Substitutions in an antibody Fv against an HTH cro/C1-type domain

The target, an HTH cro/C1-type domain-containing protein, offers a mostly helical surface where positive and negative side chains lie beside amides and aromatic rings. An antibody Fv must replace the water around these polar groups with suitable partners while fitting against the nonpolar parts. All structures and outcomes here are computed by a structural model and remain unverified by measurement.

Target sequence: METFEKNLKALRKSRNLSLQELATRLNKNYNVKFSKTSIDRWERGESSPSMDHASALAHFFGISLDELSGIKEMKEKEPITLAAHLEGELKQEDVDYIMSLIDRFKKEDK

Starting Fv: VH: EVQLQESGPSLVKPSQTLSLTCSVTGDSVTSNAWNWIRKFPGNKLEYMGYINLYGGTEYNPSLESRISITRDTSKNQYYLQLNSVTTEDTATYFCAREDIIIGMDYWGQGTTLTVSS VL: QAVVTQESALTTSPGETVTLTCRSSTGAVGDGDDVNWVQEKPDHLFTGLIGGTSNRFPGVPARFSGSLIGDKAALTITGAQTEDEAIYFCALLLSNVYVFGGGTKLTVL

Here is the predicted structure of the unmutated complex.
């Protein structure tokens, strides 16, 4: 089973980026601020990124937010029905709420 | 293949505003960050600034009062404006792409600007 | 004002290994400085070689490598070739803007 924490770490390492290098690249290219400390906590599962941070990460790595979160399987790995497991444990209204936040932040980014 | 081409005047008088265009093919100006760098006589490079994927800019502090970097996404171009030029601004000006993941990969051929009365 | 320092010139021979260095006046060069190495050949032909300290750009020959050595960034050419004769610049990302070194002229005889 792939989780957001594991996916983020795998993506960072696949690009040969340290925590500090990833923060540096994100801060130059996006209008949301990142720190080495925040990325480290996210990778260890000690906290979760905001929607703005998650959207920037997904864009940076060239994947969907569903792929980053582990709801949808990434192309490079065996199909894992993580989204089906999470859907069984998360209510649909919680998923819908998360997606509506993403849409709201995209609109406000004009 | 990504290509960058600088264009603009080759001669500008002191106190005038320099305006340069970088035309980009093979990539979108909204997909990466875009830099301006200049090379002085004597081979010194000076980083001038960048515009990022969303139009945010950062400038070399030594130029901050005089510089503006903008873009036109419909023309796939970005621009350098440098106000109040002096003979010390005589240089070859380059635009350069900065791949969001790894750094400065593609450069233009440069355009030489002389500031003289 | 930060100053980035490189050797002014180095000479090597085909097949030899040569290392160019890049030092910062602000302290040790680290992975947060986003080191870039750029090659300049005659007529202002600039080509990116390495970004993020050690990441070769696509199409850059494997003989080029980047690293941190002690307090400095380093560009190593393992098995130098005559076409590697060029000027090499490093750039450090300091406070969201790059600062270039003075460049190293590499001669391959």
């Amino acid at each position: 089973m792939e989780t957001f924490e594991k996916n983020l770490k795998a993506l960072r390492k696949s690009r040969n980026l340290s925590l500090q290098e990833l923060a540096t690249r994100l801060n130059k290219n996006y209008n949301v601020k990142f720190s080495k400390t925040s990325i480290d906590r996210w990778e260890r599962g000690e906290s979760s990124p905001s929607m703005d941070h998650a959207s920037a990460l997904a864009h940076f790595f060239g994947i969907s937010l569903d792929e980053l979160s582990g709801i949808k399987e990434m192309k490079e790995k065996e199909p894992i029905t993580l989204a089906a497991h999470l859907e069984g444990e998360l209510k649909q209204e919680d998923v819908d709420y998360i997606m509506s936040l993403i849409d709201r932040f995209k609109k406000e980014d004009k | 293949e990504v290509q960058l081409q600088e264009s603009g005047p080759s001669l500008v008088k002191p106190s005038q505003t320099l305006s340069l265009t970088c035309s980009v093919t093979g990539d979108s100006v909204t997909s990466n960050a875009w830099n301006w760098i200049r090379k002085f006589p004597g081979n010194k490079l000076e980083y001038m600034g960048y515009i990022n994927l969303y139009g945010g800019t950062e400038y070399n502090p030594s130029l901050e009062s005089r510089i503006s970097i903008t873009r036109d996404t419909s023309k796939n171009q970005y621009y350098l404006q440098l106000n109040s030029v002096t003979t010390e601004d005589t240089a070859t000006y380059f635009c350069a792409r900065e791949d969001i993941i790894i750094g400065m990969d593609y450069w233009g051929q440069g355009t030489t600007l002389t500031v003289s009365s | 004002q930060a100053v980035v320092t490189q050797e002014s010139a180095l000479t090597t021979s085909p097949g030899e290994t040569v290392t160019l260095t890049c030092r910062s006046s602000t302290g040790a060069v680290g992975d947060g400085d986003d080191v870039n190495w750029v090659q300049e050949k005659p007529d202002h032909l600039f080509t990116g070689l390495i970004g993020g300290t050690s990441n070769r750009f696509p199409g850059v020959p494997a003989r080029f490598s980047g690293s941190l050595i002690g307090d400095k960034a380093a560009l190593t050419i393992t098995g130098a070739q005559t076409e590697d004769e060029a000027i090499y610049f490093c750039a450090l990302l300091l406070s969201n803007v790059y600062v270039f070194g003075g460049g190293t002229k590499l001669t391959v005889l």

Numbering is sequential along each chain. Binder residues are marked heavy-chain or light-chain, and unmarked residues belong to the target. At the start, heavy-chain E98 forms salt bridges with R25 and K28, and light-chain D34 also pairs with R25. Heavy-chain I100 and I101 rest against F60.

Once heavy-chain G56Y/I100Y/I101S is made, the predicted interaction is weakened. In CDR-H3, heavy-chain Y100 still meets N29 and F60 but loses the backbone hydrogen bond to R25, and the smaller heavy-chain S101 stays against F60. Heavy-chain Y56 only grazes N31, while heavy-chain L53 loses contact with Y30. The isoleucines may suit this partly aromatic patch better, though the effects cannot be separated. The starting design stays.

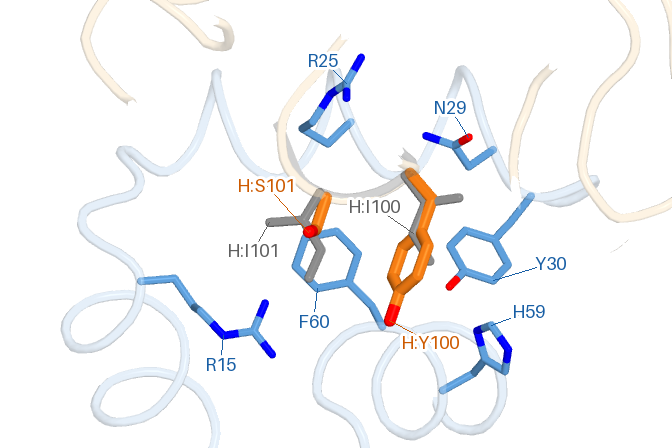
Heavy-chain I100Y/I101S near R25, N29 and F60, with old side chains gray, new ones orange and target residues blue. The close-ups each come from a single predicted structure, whose polar contacts are dashed; some don't hold up in repeat predictions, and the text doesn't count them.

Heavy-chain I100Q/I101Q with light-chain L93Q is predicted to disfavor binding strongly, and no reliable complex emerges. Three hydrocarbon side chains become amides, two beside F60 and one in CDR-L3 at the fringe of T24 and K28. Burying polar groups against a phenyl ring is a plausible cost. The set is dropped.

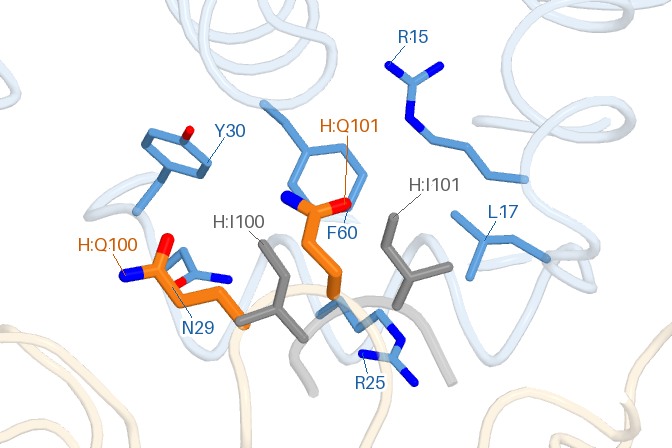
Heavy-chain I100Q/I101Q with R25, N29, Y30 and F60.

The design with heavy-chain Y54F/G103Q and light-chain D31V may well bind far less tightly than the starting one, which is retained. Its placement is uncertain, so only the old contacts offer clues. Valine cannot make the side-chain hydrogen bond that light-chain D31 could offer S18, and glutamine may crowd the space near R25. The ring that lay against Y30 loses only its hydroxyl.

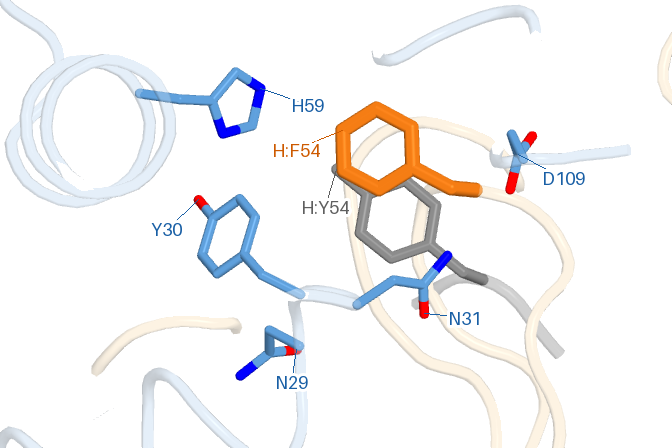
Heavy-chain Y54F with N29, Y30 and N31.

If heavy-chain E98D is applied, binding is expected to go up. The shorter CDR-H3 acid keeps both salt bridges, to R25 and K28, while giving up packing against R25. Elsewhere, light-chain T53 gains hydrogen bonds to E21, light-chain N55 gains one to the N16 backbone, and light-chain D31 is no longer close to the like charge of E21. The same charge on a shorter arm apparently lets the light chain settle better. This becomes the best design so far.

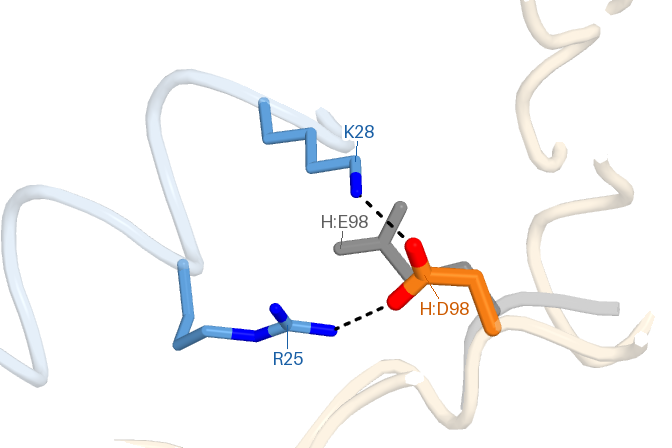
Heavy-chain E98D with R25 and K28.

Heavy-chain D99E/I101V with light-chain D34F: likely a poorer binder than the best design so far. Heavy-chain E99 keeps its backbone bond to R25. Heavy-chain V101 adds another and stays on F60, but no longer reaches R15. In CDR-L1, light-chain F34 trades the R25 salt bridge and T24 contact for packing on L17, E21 and R25. These mixed changes identify no single cause, and the set is dropped.

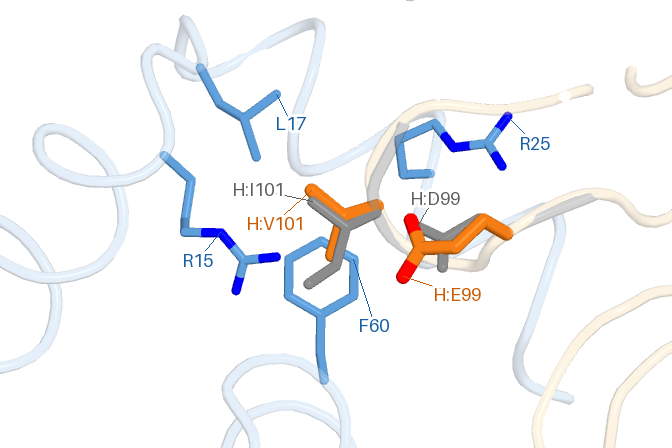
Heavy-chain D99E/I101V with R15, L17, R25 and F60.

Once light-chain D34Y/G52M/T53R is made, the modelled interaction is severely undermined, leaving no dependable arrangement. The substitutions remove an acid paired with R25 and the threonine that hydrogen bonds to E21. Arginine could in principle pair with E21, but three larger side chains may be too much for this stretch of helix. None is kept.

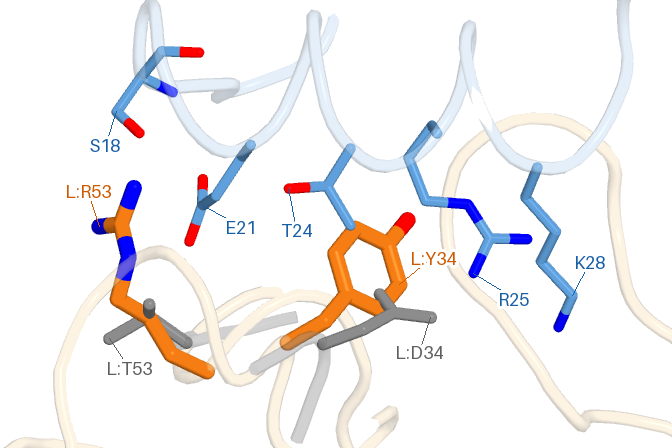
Light-chain D34Y/T53R with E21, T24 and R25.

Heavy-chain G56Y, within CDR-H2, has a roughly neutral influence on predicted binding. Glycine had no steady contact, and tyrosine now leans on N31. Covering this polar loop residue seems to earn little, so the E98D design stands.

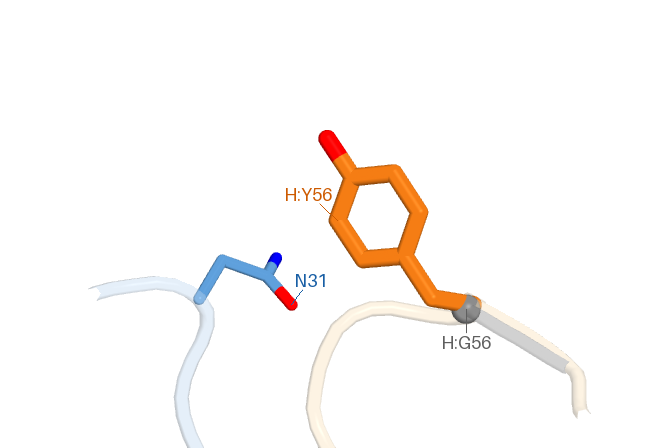
Heavy-chain G56Y with N31.

The design with heavy-chain D98S/G103R and light-chain G32D may well bind much less tightly, and the model cannot place it reliably. Serine removes the charge that paired with R25 and K28, while arginine adds a positive charge near R25. Both changes plausibly work against this basic patch. The new aspartate replaces a glycine that skimmed Q20 and T24. The set is discarded.

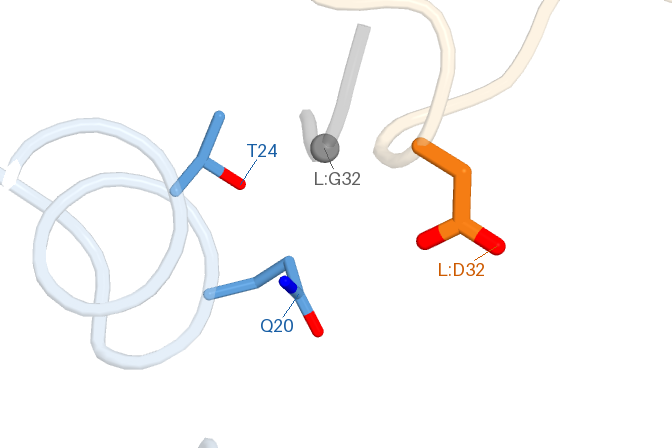
Light-chain G32D with Q20 and T24.

If heavy-chain N52L/L53F and light-chain D31N are applied, predicted binding falls sharply, with no trustworthy pose. Both heavy-chain residues lay against N29, where greater nonpolar bulk may fit poorly. Light-chain D31 bonded to S18 and touched Q20 and E21. Asparagine could do the same, so those contacts do not explain the loss. The E98D design remains.

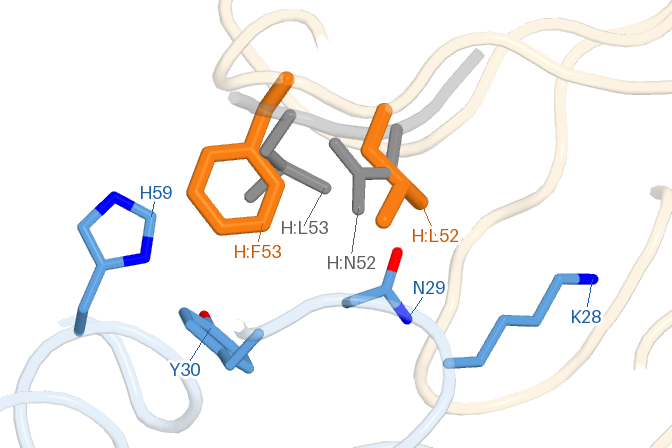
Heavy-chain N52L/L53F with K28, N29, Y30 and H59.

Heavy-chain L53I/Y54D/G56Y: likely a better binder than the best design so far. Heavy-chain I53 reaches Y30 and H59 as well as N29. Heavy-chain D54 stays against Y30 and adds a hydrogen bond to the N31 backbone, whose side chain region heavy-chain Y56 also approaches. Heavy-chain N52 takes over a bond to the K28 backbone from heavy-chain Y50. Since G56Y alone was neutral, the gain probably involves the reshaped packing or the new polar bond. All three are carried forward.

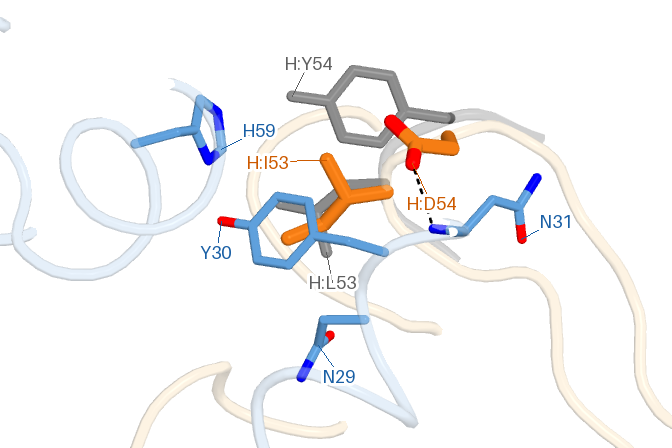
Heavy-chain L53I/Y54D with N29, Y30, N31 and H59.

Once heavy-chain G98 replaces the aspartate (D98G), the predicted interaction is greatly weakened and no convincing complex forms. This single substitution removes the salt bridges to R25 and K28 and may also loosen CDR-H3. It is the clearest evidence that this side chain matters, and the aspartate stays.

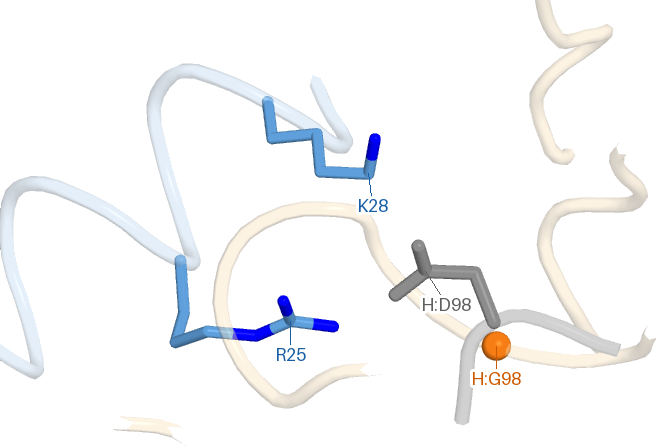
Heavy-chain D98G with R25 and K28.

Heavy-chain Y50Q/I101W with light-chain D34E strongly disfavors modelled binding, and the Fv adopts a different pose. Heavy-chain Q50 meets T37 instead of K28. Heavy-chain W101 leaves R15 and F60 for Q20, T24, N27 and K28, and light-chain E34 pairs with K36 instead of R25. Tryptophan may be too large for the original spot, and the new contacts apparently do not compensate. The set is dropped.

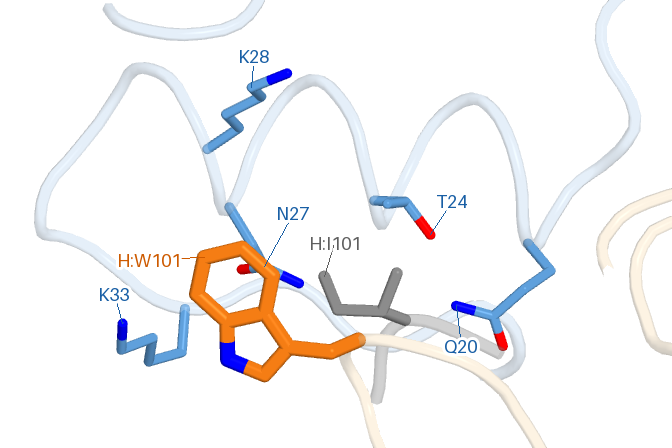
Heavy-chain I101W with Q20, T24, N27 and K28.

The design with heavy-chain A33K/D98G and light-chain Y98W may well bind far less tightly, and its position is unresolved. It also loses the tyrosine hydroxyl available to R25 and puts a lysine near N29. Heavy-chain D98G was damaging by itself, so little can be learned about the other two. None is kept.

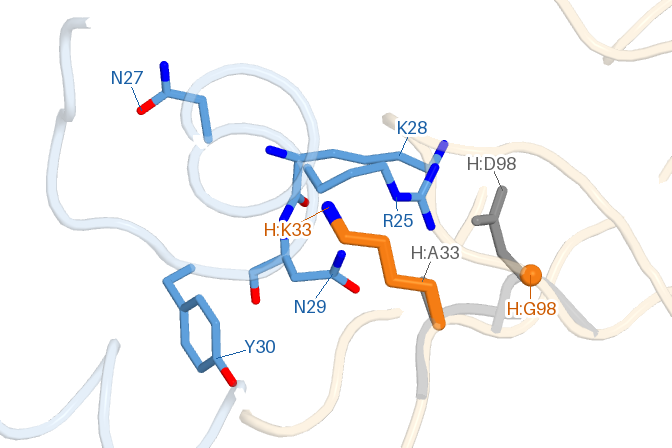
Heavy-chain A33K/D98G with R25, K28 and N29.

If heavy-chain Y50S/I102L and light-chain D34F are applied, binding is predicted to rise. Heavy-chain S50 hydrogen bonds to K28, where the tyrosine had packed. K28 loses its salt bridge to heavy-chain D98 but gains a bond from heavy-chain N52 and contact with light-chain L93, while light-chain N96 bonds to the N27 backbone. Light-chain F34 again gives up the R25 salt bridge to cover L17, E21 and R25, and heavy-chain L102 remains marginal. D34F also appeared in a poorer design, so the gain may depend on the rearrangement around K28. All three are carried forward.

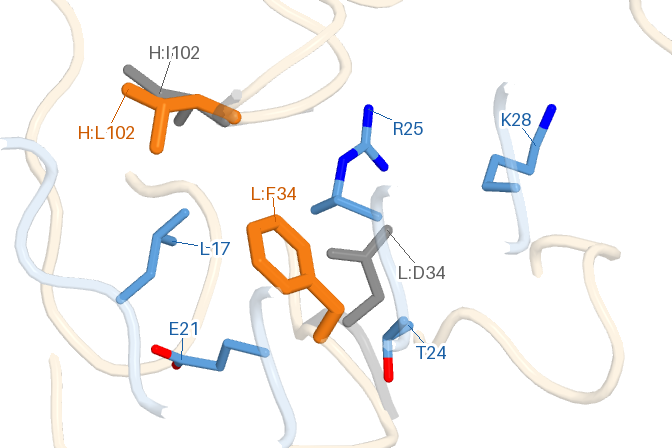
Light-chain D34F and heavy-chain I102L with L17, E21, R25 and K28.

Heavy-chain D99N with light-chain G32I/N96S: likely a much poorer binder, with no credible pose. Light-chain G32 made a backbone bond to T24, a close approach that isoleucine may obstruct. Serine may fall short of N27 and K28, which light-chain N96 reached. Heavy-chain D99 bonded to R25 through a backbone interaction, but its charge could matter too. The set is dropped.

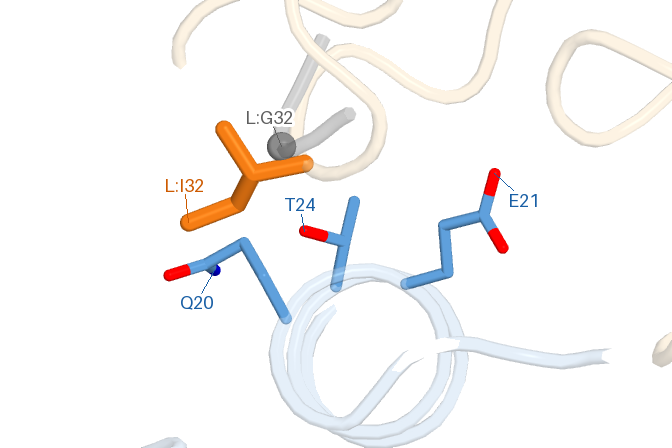
Light-chain G32I with Q20, E21 and T24.

The best design overall carries heavy-chain Y50S/L53I/Y54D/G56Y/E98D/I102L and light-chain D34F. It is predicted to bind far better than the start, with a confidently modelled interface.

Final Fv: VH: EVQLQESGPSLVKPSQTLSLTCSVTGDSVTSNAWNWIRKFPGNKLEYMGSINIDGYTEYNPSLESRISITRDTSKNQYYLQLNSVTTEDTATYFCARDDIILGMDYWGQGTTLTVSS VL: QAVVTQESALTTSPGETVTLTCRSSTGAVGDGDFVNWVQEKPDHLFTGLIGGTSNRFPGVPARFSGSLIGDKAALTITGAQTEDEAIYFCALLLSNVYVFGGGTKLTVL

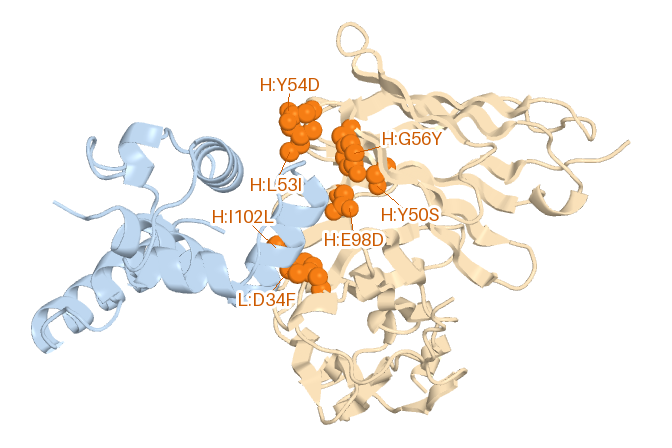
The final complex, with the target pale blue, the binder pale orange and side chains that differ from the start as orange spheres.

The predictions favor an interface centered on R25, held by a short acid at heavy-chain 98, backbone bonds from heavy-chain 99 to 101, and light-chain Y98. They favor isoleucines at heavy-chain 100 and 101 against F60, and at heavy-chain 53 against H59. K28 is well served by small polar residues at heavy-chain 50 and 52, with light-chain L93 and N96 alongside. Light-chain D31, T53 and N55 supply hydrogen bonds to S18, E21 and N16, and light-chain 34 can carry phenylalanine in this setting. The clearest thing to avoid is stripping the acid from heavy-chain 98. Grouped substitutions also caution against polar or very large residues beside F60, and against filling the glycine positions at heavy-chain 103 and light-chain 32 and 52.